Computed binder mutations at a paired-strand site on an archaeal AAA-type ATPase domain

The site on this target poses a mixed chemical problem. Strand backbone is open to hydrogen bonding, so a binder must offer a strand of its own, yet the surrounding side chains are largely oily and want to be covered. Charged and polar groups at the rim need partners too. The target is the ATPase AAA-type core domain-containing protein from a Thorarchaeota archaeon, and the binder is an 84-residue miniprotein. Both the structures and the outcomes given here are a prediction model's reading of the interface; nothing was measured in a laboratory.

Target sequence: MSAVEFLEFIGALHGRNGEALNRRIDSLLSILGLEGRQNDLLESYSSGMKQKVLVASTLLHEPRLVFLDEPTSRLDPAASALVKDLILVLAEETETSFFICTHQTSFAEDVCDVIGILNAGQLVAHDSPAGIIENLNVSDLEEAYLKIVGGHVDKAALLAWR
Starting binder sequence: SKQFKSLGEALAYLFYSPRKNKVVALFNADEDEEEAASEEERKKDEEDFKKSIEEYAKENGDDDEEFIEEMKEAGEEFLKRLQQ

In silico complex, binder last:
């Protein structure tokens, strides 16, 4: 199955077909840096290329809420920036909202209005990235996350295997 | 921090915030240490989630029933992934 065939299938599931869908597919793949690769088999794609196709598949039908699971975890920096920009533009210029699961703190700092941190079944943080950082008196979200979940590891413990 | 009786309630609280915010992220610290939930726990979490979404919508006077149903469906699917 090629990328185009997959996206056509997803479009059909949401009642989309024809030339308007195909133009949209071509445009999304071009924006994601896959122009000219539409007819290549998905099994020939890298994990990052497959991730881009998955992101495109969530956007095809213009949903009001987009759920993304680790959308940039397999992407190089340039591709990650493209996905960030796409999320930001859609959030600013359309009625689209995004709910994102991620472990990448720098990504969340760049794009998110609000972050929730779930630990031991409790939502232990629920604020803007800046709010979380300021309230914990740390320098970035990574430090905030580690402070909340107890991720500081003693040097002696790190060396105990030797 | 905000205390909740169940995972379903906690997620409903976070999911409902997209009505006011455009991009919301979840960091799940429990993912690496979670044990699989029982069928009964999964069903309870899903019920608590949907009930909480309805309560938040009522409290805020939100009458966009179609979007509220989208929210319930998306969160239910997310709960299934978390509890695998």
């Amino acid at each position: 199955m090629s990328a185009v065939e997959f996206l056509e299938f997803i479009g059909a599931l949401h009642g989309r077909n024809g030339e308007a869908l195909n133009r949209r597919i071509d445009s999304l793949l071009s924006i994601l840096g896959l122009e000219g690769r539409q007819n290549d088999l998905l099994e020939s794609y890298s994990s990052g290329m497959k991730q881009k196709v998955l992101v495109a598949s969530t956007l095809l039908h213009e949903p009001r809420l987009v759920f993304l699971d680790e959308p940039t975890s397999r992407l190089d920096p340039a591709a990650s920036a493209l996905v960030k920009d796409l999320i930001l533009v859609l959030a600013e210029e359309t009625e689209t909202s995004f709910f994102i699961c991620t472990h990448q703190t720098s990504f969340a700092e760049d794009v998110c209005d609000v972050i929730g941190i779930l630990n031991a079944g409790q939502l232990v943080a629920h604020d803007s990235p800046a709010g979380i950082i300021e309230n914990l008196n740390v320098s970035d979200l990574e430090e905030a996350y580690l402070k909340i979940v107890g991720g500081h590891v003693d040097k002696a413990a790190l060396l105990a295997w030797r | 921090s905000k205390q909740f009786k169940s995972l379903g309630e906690a997620l409903a609280y976070l999911f409902y915030s997209p009505r006011k915010n455009k991009v919301v992220a979840l960091f799940n610290a429990d993912e690496d240490e979670e044990e699989a939930a029982s069928e009964e726990e999964r069903k309870k979490d899903e019920e608590d989630f949907k009930k909480s979404i309805e309560e938040y919508a009522k409290e805020n006077g939100d009458d966009d029933e179609e979007f509220i149903e989208e929210m319930k469906e998306a969160g239910e699917e997310f709960l299934k992934r978390l509890q695998q």

In the starting model, binder strand 1 (V23 to F27) pairs with two stretches of target backbone, F98 to T102 on one side and D113 to L118 on the other. Binder V24 and L26 face target F99, while V23, A25 and F27 face a second oily patch that includes target V111, C112 and Y145. Helix 1 covers target F99 and L123, and helix 3 covers target L65 and F67. This design is the first parent.

The first candidate carries L26P, in the middle of binder strand 1. Predicted binding is sharply reduced, and the parent stays. L26 packs on target F99 and C101 and pairs through its backbone with I100 and T102; P26 keeps no steady contact, and the whole pose shifts. Proline has no backbone N-H to give, which probably disrupts the strand pairing.

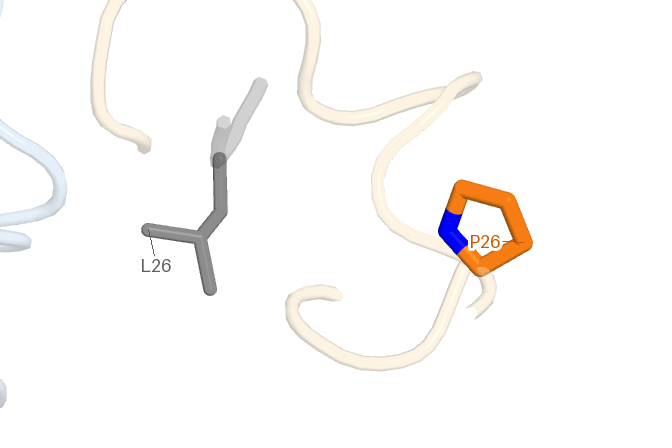
Close-up of L26P, with the old binder laid onto the new pose (old side chain gray, new one orange, target blue); no target residue is close enough to be drawn. In every panel, a dashed line is a polar contact in that particular model; the text counts only contacts that most of the models share.

The next candidate tests A74M on binder helix 3. Predicted binding is unchanged, so the parent is kept. A74 only grazes target L65, whereas M74 packs on L65, V66 and F67. The longer oily side chain finds oily neighbors, but the extra contact seems to add little here.

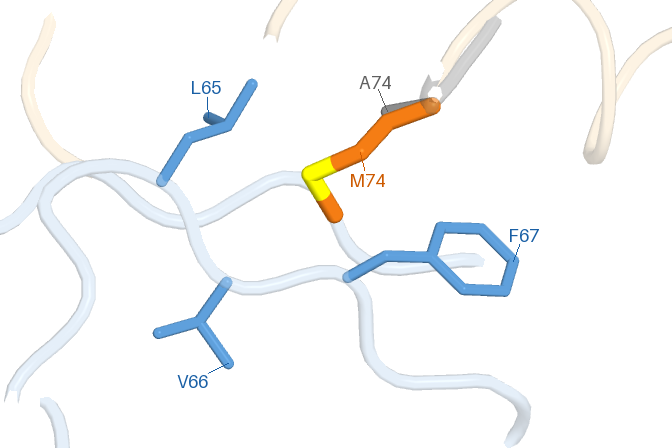
Close-up of A74M beside target L65, V66 and F67.

A74F places an aromatic ring at the same helix 3 position. Again predicted binding is unchanged and the parent remains. F74 reaches target L65, V66, F67 and also F99, a wider oily contact than alanine makes. As with methionine, greater coverage at this position does not appear to be what limits the design.

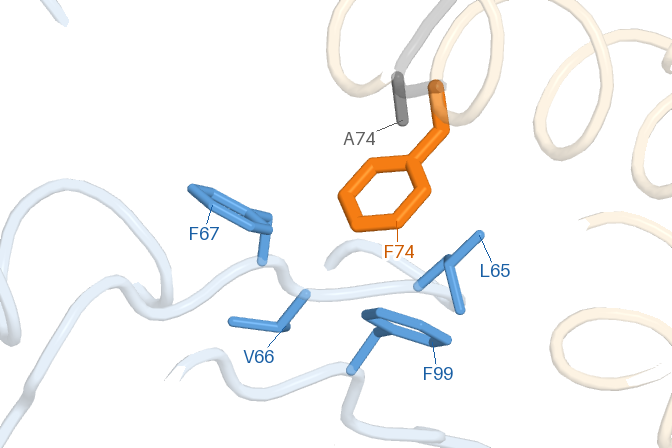
Close-up of A74F beside target L65, V66, F67 and F99.

Q3H alters the loop ahead of binder helix 1. It leaves predicted binding unchanged, and the parent is not replaced. Q3 has only a marginal contact with target Q122, and so does H3. With so little contact to begin with, a swap of one polar side chain for another plausibly has little to disturb.

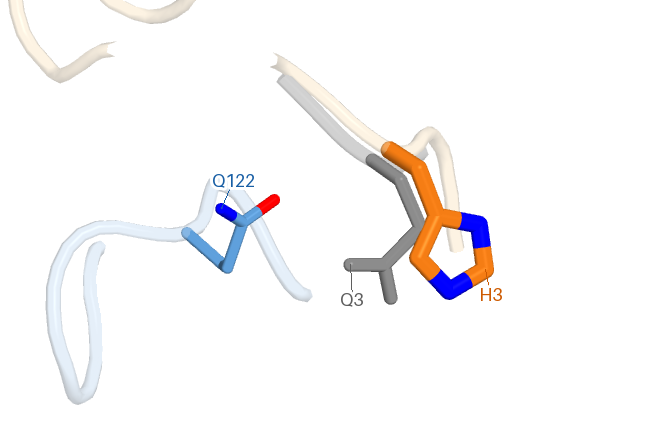
Close-up of Q3H beside target Q122.

At the same loop position, Q3T brings in a shorter side chain. Predicted binding is unchanged here too, and the parent carries on. T3 loses the slight contact with target Q122, and a backbone hydrogen bond from binder P18 to target S97 disappears as well. The shorter side chain probably just falls short of Q122.

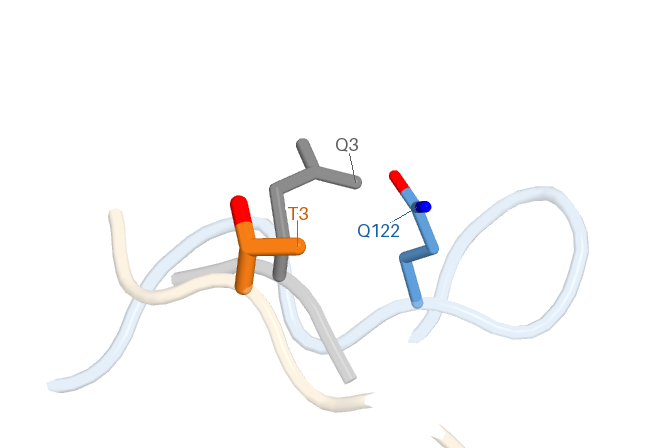
Close-up of Q3T beside target Q122.

Another candidate combines three mutations: Q3E in the first loop, L14K on helix 1 and K22E in the loop before strand 1. Predicted binding is sharply reduced, so the parent stands. E3 now packs on target Q122, and K14 keeps target F99 and L123 while hydrogen bonding to H126. The K22 side chain had hydrogen bonded to the target backbone at A91, T94 and T96; E22 loses all of these, though its own backbone still pairs with F98. Reversing the charge at position 22 may be costly, but the three mutations are not separated.

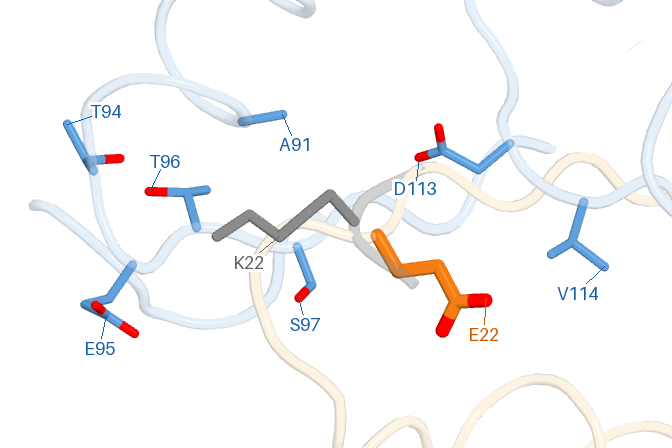
Close-up of K22E beside target A91, T94, E95, T96, S97, D113 and V114.

Q3E returns in a candidate that pairs it with F78Y on helix 3. Predicted binding is improved, and this candidate becomes the parent. E3 packs on target Q122. F78 lies against target F67, F99 and C101; Y78 holds F67 and C101 but gives up F99. Tyrosine keeps the aromatic ring and adds a hydroxyl, which this site evidently tolerates in the model, though the gain cannot be assigned to either mutation.

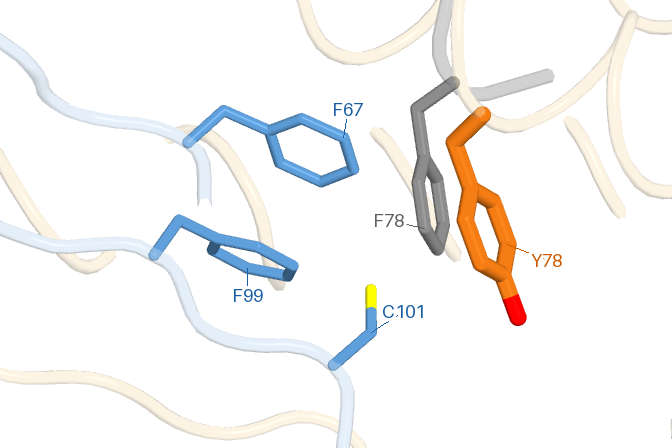
Close-up of F78Y beside target F67, F99 and C101.

The following candidate joins L26F on strand 1 with E70I on helix 3. Predicted binding is reduced, and the parent is retained. F26 preserves the backbone pairing with target I100 and T102 and the packing on F99 and C101, but trades L118 for G116. The E70 side chain hydrogen bonds to the target backbone at R64 and L65; I70 still packs on both residues without those bonds. Losing a charged, hydrogen-bonding group beside R64 is a plausible cost, although the larger ring at position 26 could also contribute.

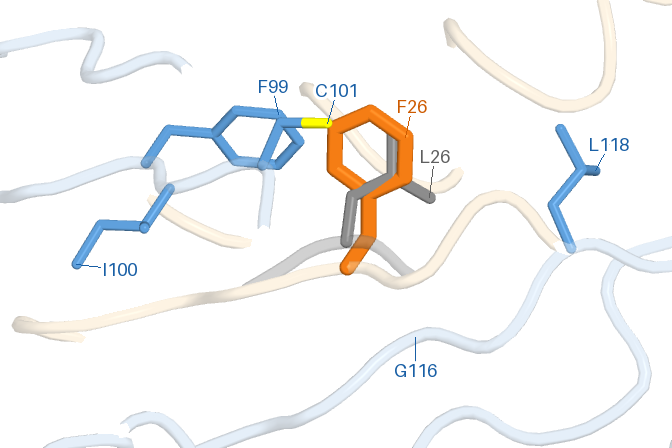
Close-up of L26F beside target F99, I100, C101, G116 and L118.

F27I changes the end of binder strand 1, where the side chain points into the second oily patch. Predicted binding is improved, and the candidate is the new parent. F27 touches many target residues, among them T102, H103, A108, I115, L141 and Y145. I27 packs only on I115 and Y145, while its backbone pairing with G116 and L118 is intact. Fewer contacts go with a better result, perhaps because the smaller side chain sits with less crowding.

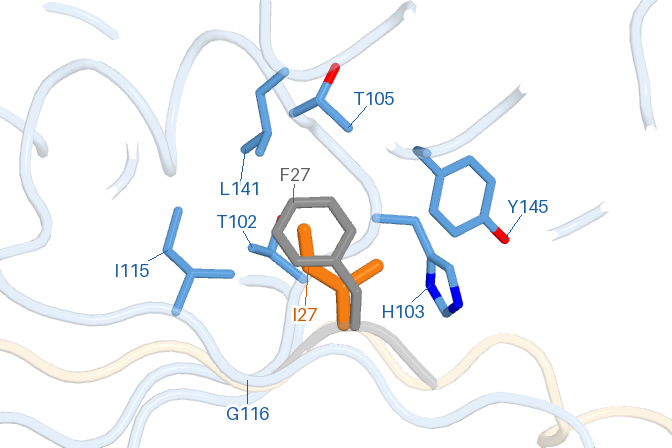
Close-up of F27I beside target T102, H103, T105, I115, G116, L141 and Y145.

Two histidines come next, K2H in the first loop and L14H on helix 1. Predicted binding is reduced, leaving the parent in place. K2 pairs through its backbone with target L123; H2 barely reaches Q122 and L123. H14 gains contacts with target I115, L123 and H126, including a hydrogen bond to H126, beyond the F99 and G116 that L14 covers. A polar ring may be a poor trade for leucine among oily neighbors, but the loss at position 2 could matter as well.

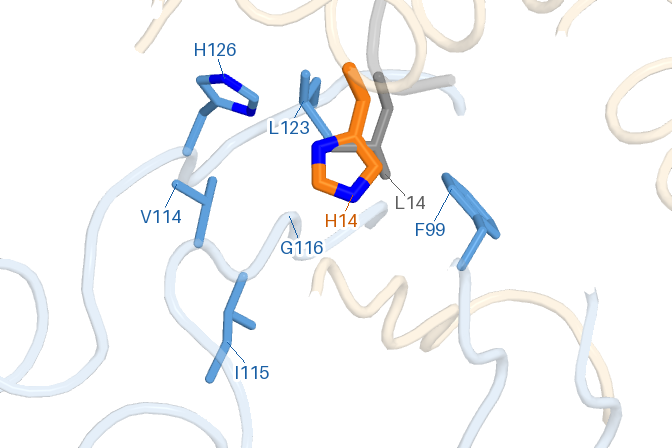
Close-up of L14H beside target F99, V114, I115, G116, L123 and H126.

F67Q is a single mutation on binder helix 3. It reduces predicted binding, and the parent is unchanged. The binder's F67 packs on target R64, L65 and S97, while Q67 barely meets R64 and L65. The binder's E70 also loses its hydrogen bond to the backbone of L65. A polar amide likely covers this patch less well than an aromatic ring.

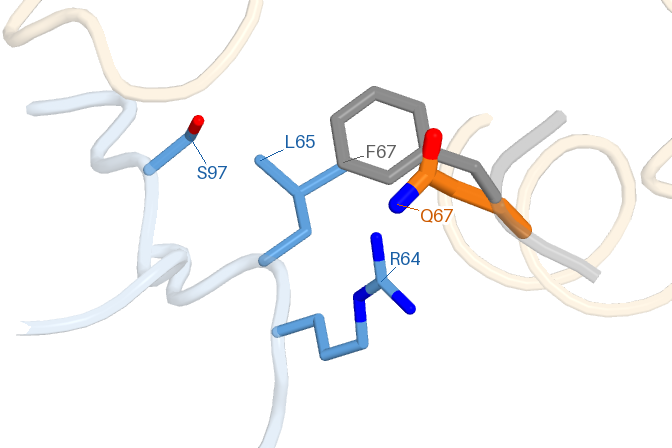
Close-up of F67Q beside target R64, L65 and S97.

A candidate with V23I and A25I on strand 1 and A74M on helix 3 follows. Predicted binding is reduced, and the parent holds. I23 adds target A91 to the residues V23 covers, I25 adds F107 and A108, and M74 adds L65, with all strand pairing preserved. Elsewhere, binder S1 and K2 lose their contacts with target V124 and L123. Since the mutated positions themselves gain contacts, the contacts do not explain the result.

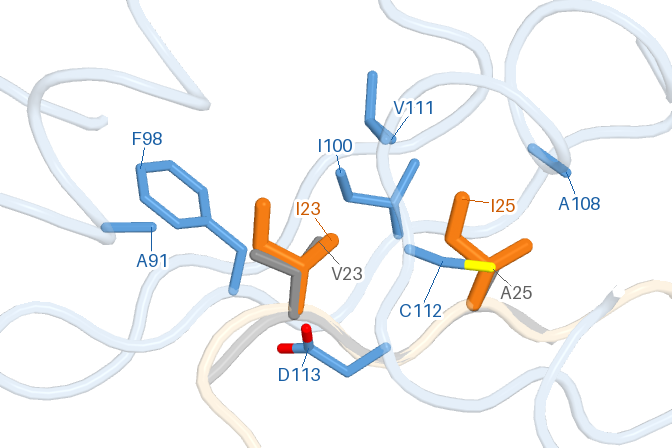
Close-up of V23I and A25I beside target A91, F98, I100, A108, V111, C112 and D113.

The next three mutations are P18L on helix 1, and A25I and N28D on strand 1. Predicted binding is improved, and the parent is replaced by this candidate. L18 packs on target L65 and F99 just as P18 does. I25 keeps I100 and C112 and adds T102, F107 and A108. D28 retains the packing on L118 and the hydrogen bond from its backbone to H103. The larger aliphatic side chain at position 25 probably covers more of the oily patch, but its share of the gain is not isolated.

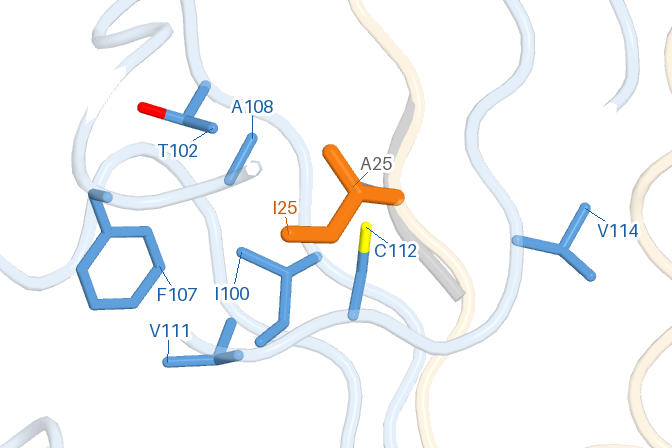
Close-up of A25I beside target I100, T102, F107, A108, V111, C112 and V114.

A further candidate holds A10D and L14Y on helix 1 with A74I on helix 3. Predicted binding is reduced, so the parent stays as it is. D10 packs on target L123, and I74 packs on L65 and F67, where alanine only brushes them. Y14 adds I115 and H126 to the residues L14 covers, and its side chain hydrogen bonds to the backbone of G116. Meanwhile binder F4 and L7 lose their contacts with Q122, L123 and L118. A bulkier ring at position 14 may displace these neighbors, though a charge at position 10 could also be unfavorable.

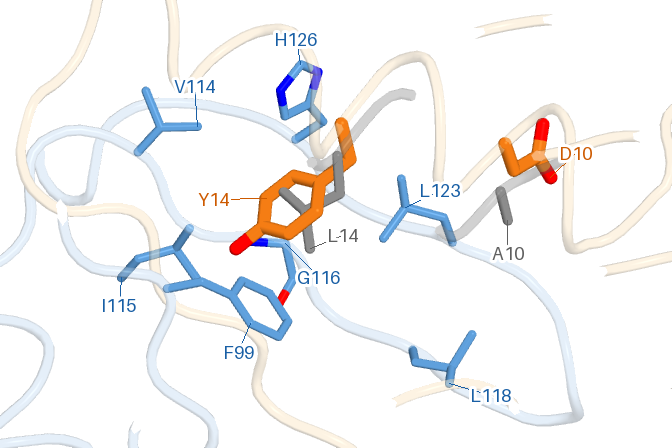
Close-up of L14Y and A10D beside target F99, V114, I115, G116, L118, L123 and H126.

M71I and A74M sit close together on helix 3. Predicted binding is unchanged, and the parent is kept. M71 packs on target L65, which I71 barely reaches; M74 instead packs on L65, V66, F67 and F99. Oily contact lost at one position may be offset by that gained at the other.

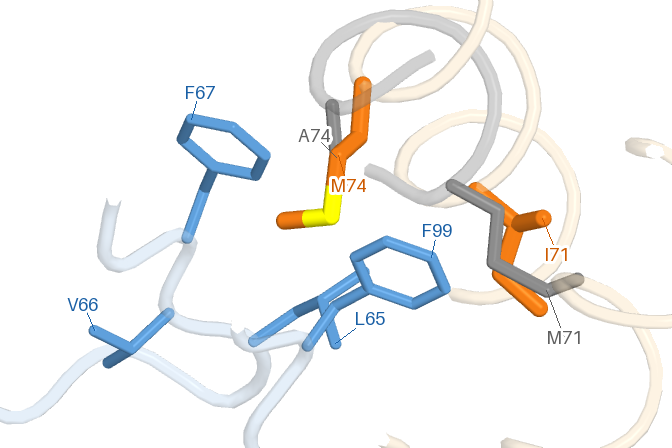
Close-up of A74M and M71I beside target L65, V66, F67 and F99.

The best design overall is the P18L, A25I and N28D candidate, which also carries Q3E, F78Y and F27I. Its predicted binding is greatly improved over the starting design, and the model is confident of its interface.

Best binder sequence: SKEFKSLGEALAYLFYSLRKNKVVILIDADEDEEEAASEEERKKDEEDFKKSIEEYAKENGDDDEEFIEEMKEAGEEYLKRLQQ

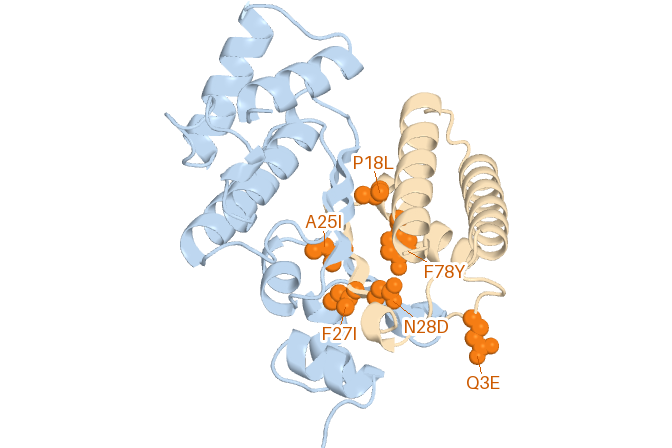
The whole final complex, with the target pale blue, the binder pale orange and the side chains that differ from the start shown as orange spheres.

The predictions favor a binder that keeps strand 1 able to pair with both target strands, so proline at position 26 is to be avoided. Leucine is the safer choice there, since phenylalanine appears only in a weaker combination. Position 27 favors isoleucine over phenylalanine, the clearest single gain. Position 25 accepts isoleucine against target F107, A108 and C112, but it appears in one improved and one reduced combination, so its own effect is open. V23I is best treated with caution, as it was never tried alone.

On helix 1, position 14 favors leucine against target F99, G116 and L123. Lysine, histidine and tyrosine all come with reduced predictions, though always alongside other mutations. On helix 3, position 67 needs its aromatic ring, while position 78 appears to accept tyrosine. Positions 3 and 74 are tolerant when changed alone, and added bulk at 74 brings contacts without a predicted gain.

Charge matters at the rim. Binder D64, E66 and E70 suit target R64, and R81 pairs with target D69. The K22 side chain holds the backbone at A91, T94 and T96, so an acidic residue there is a risk, as is an oily one at position 70, although neither was isolated. Overall, the predictions favor intact strand pairing and well-fitted oily side chains over a simple increase in contacts.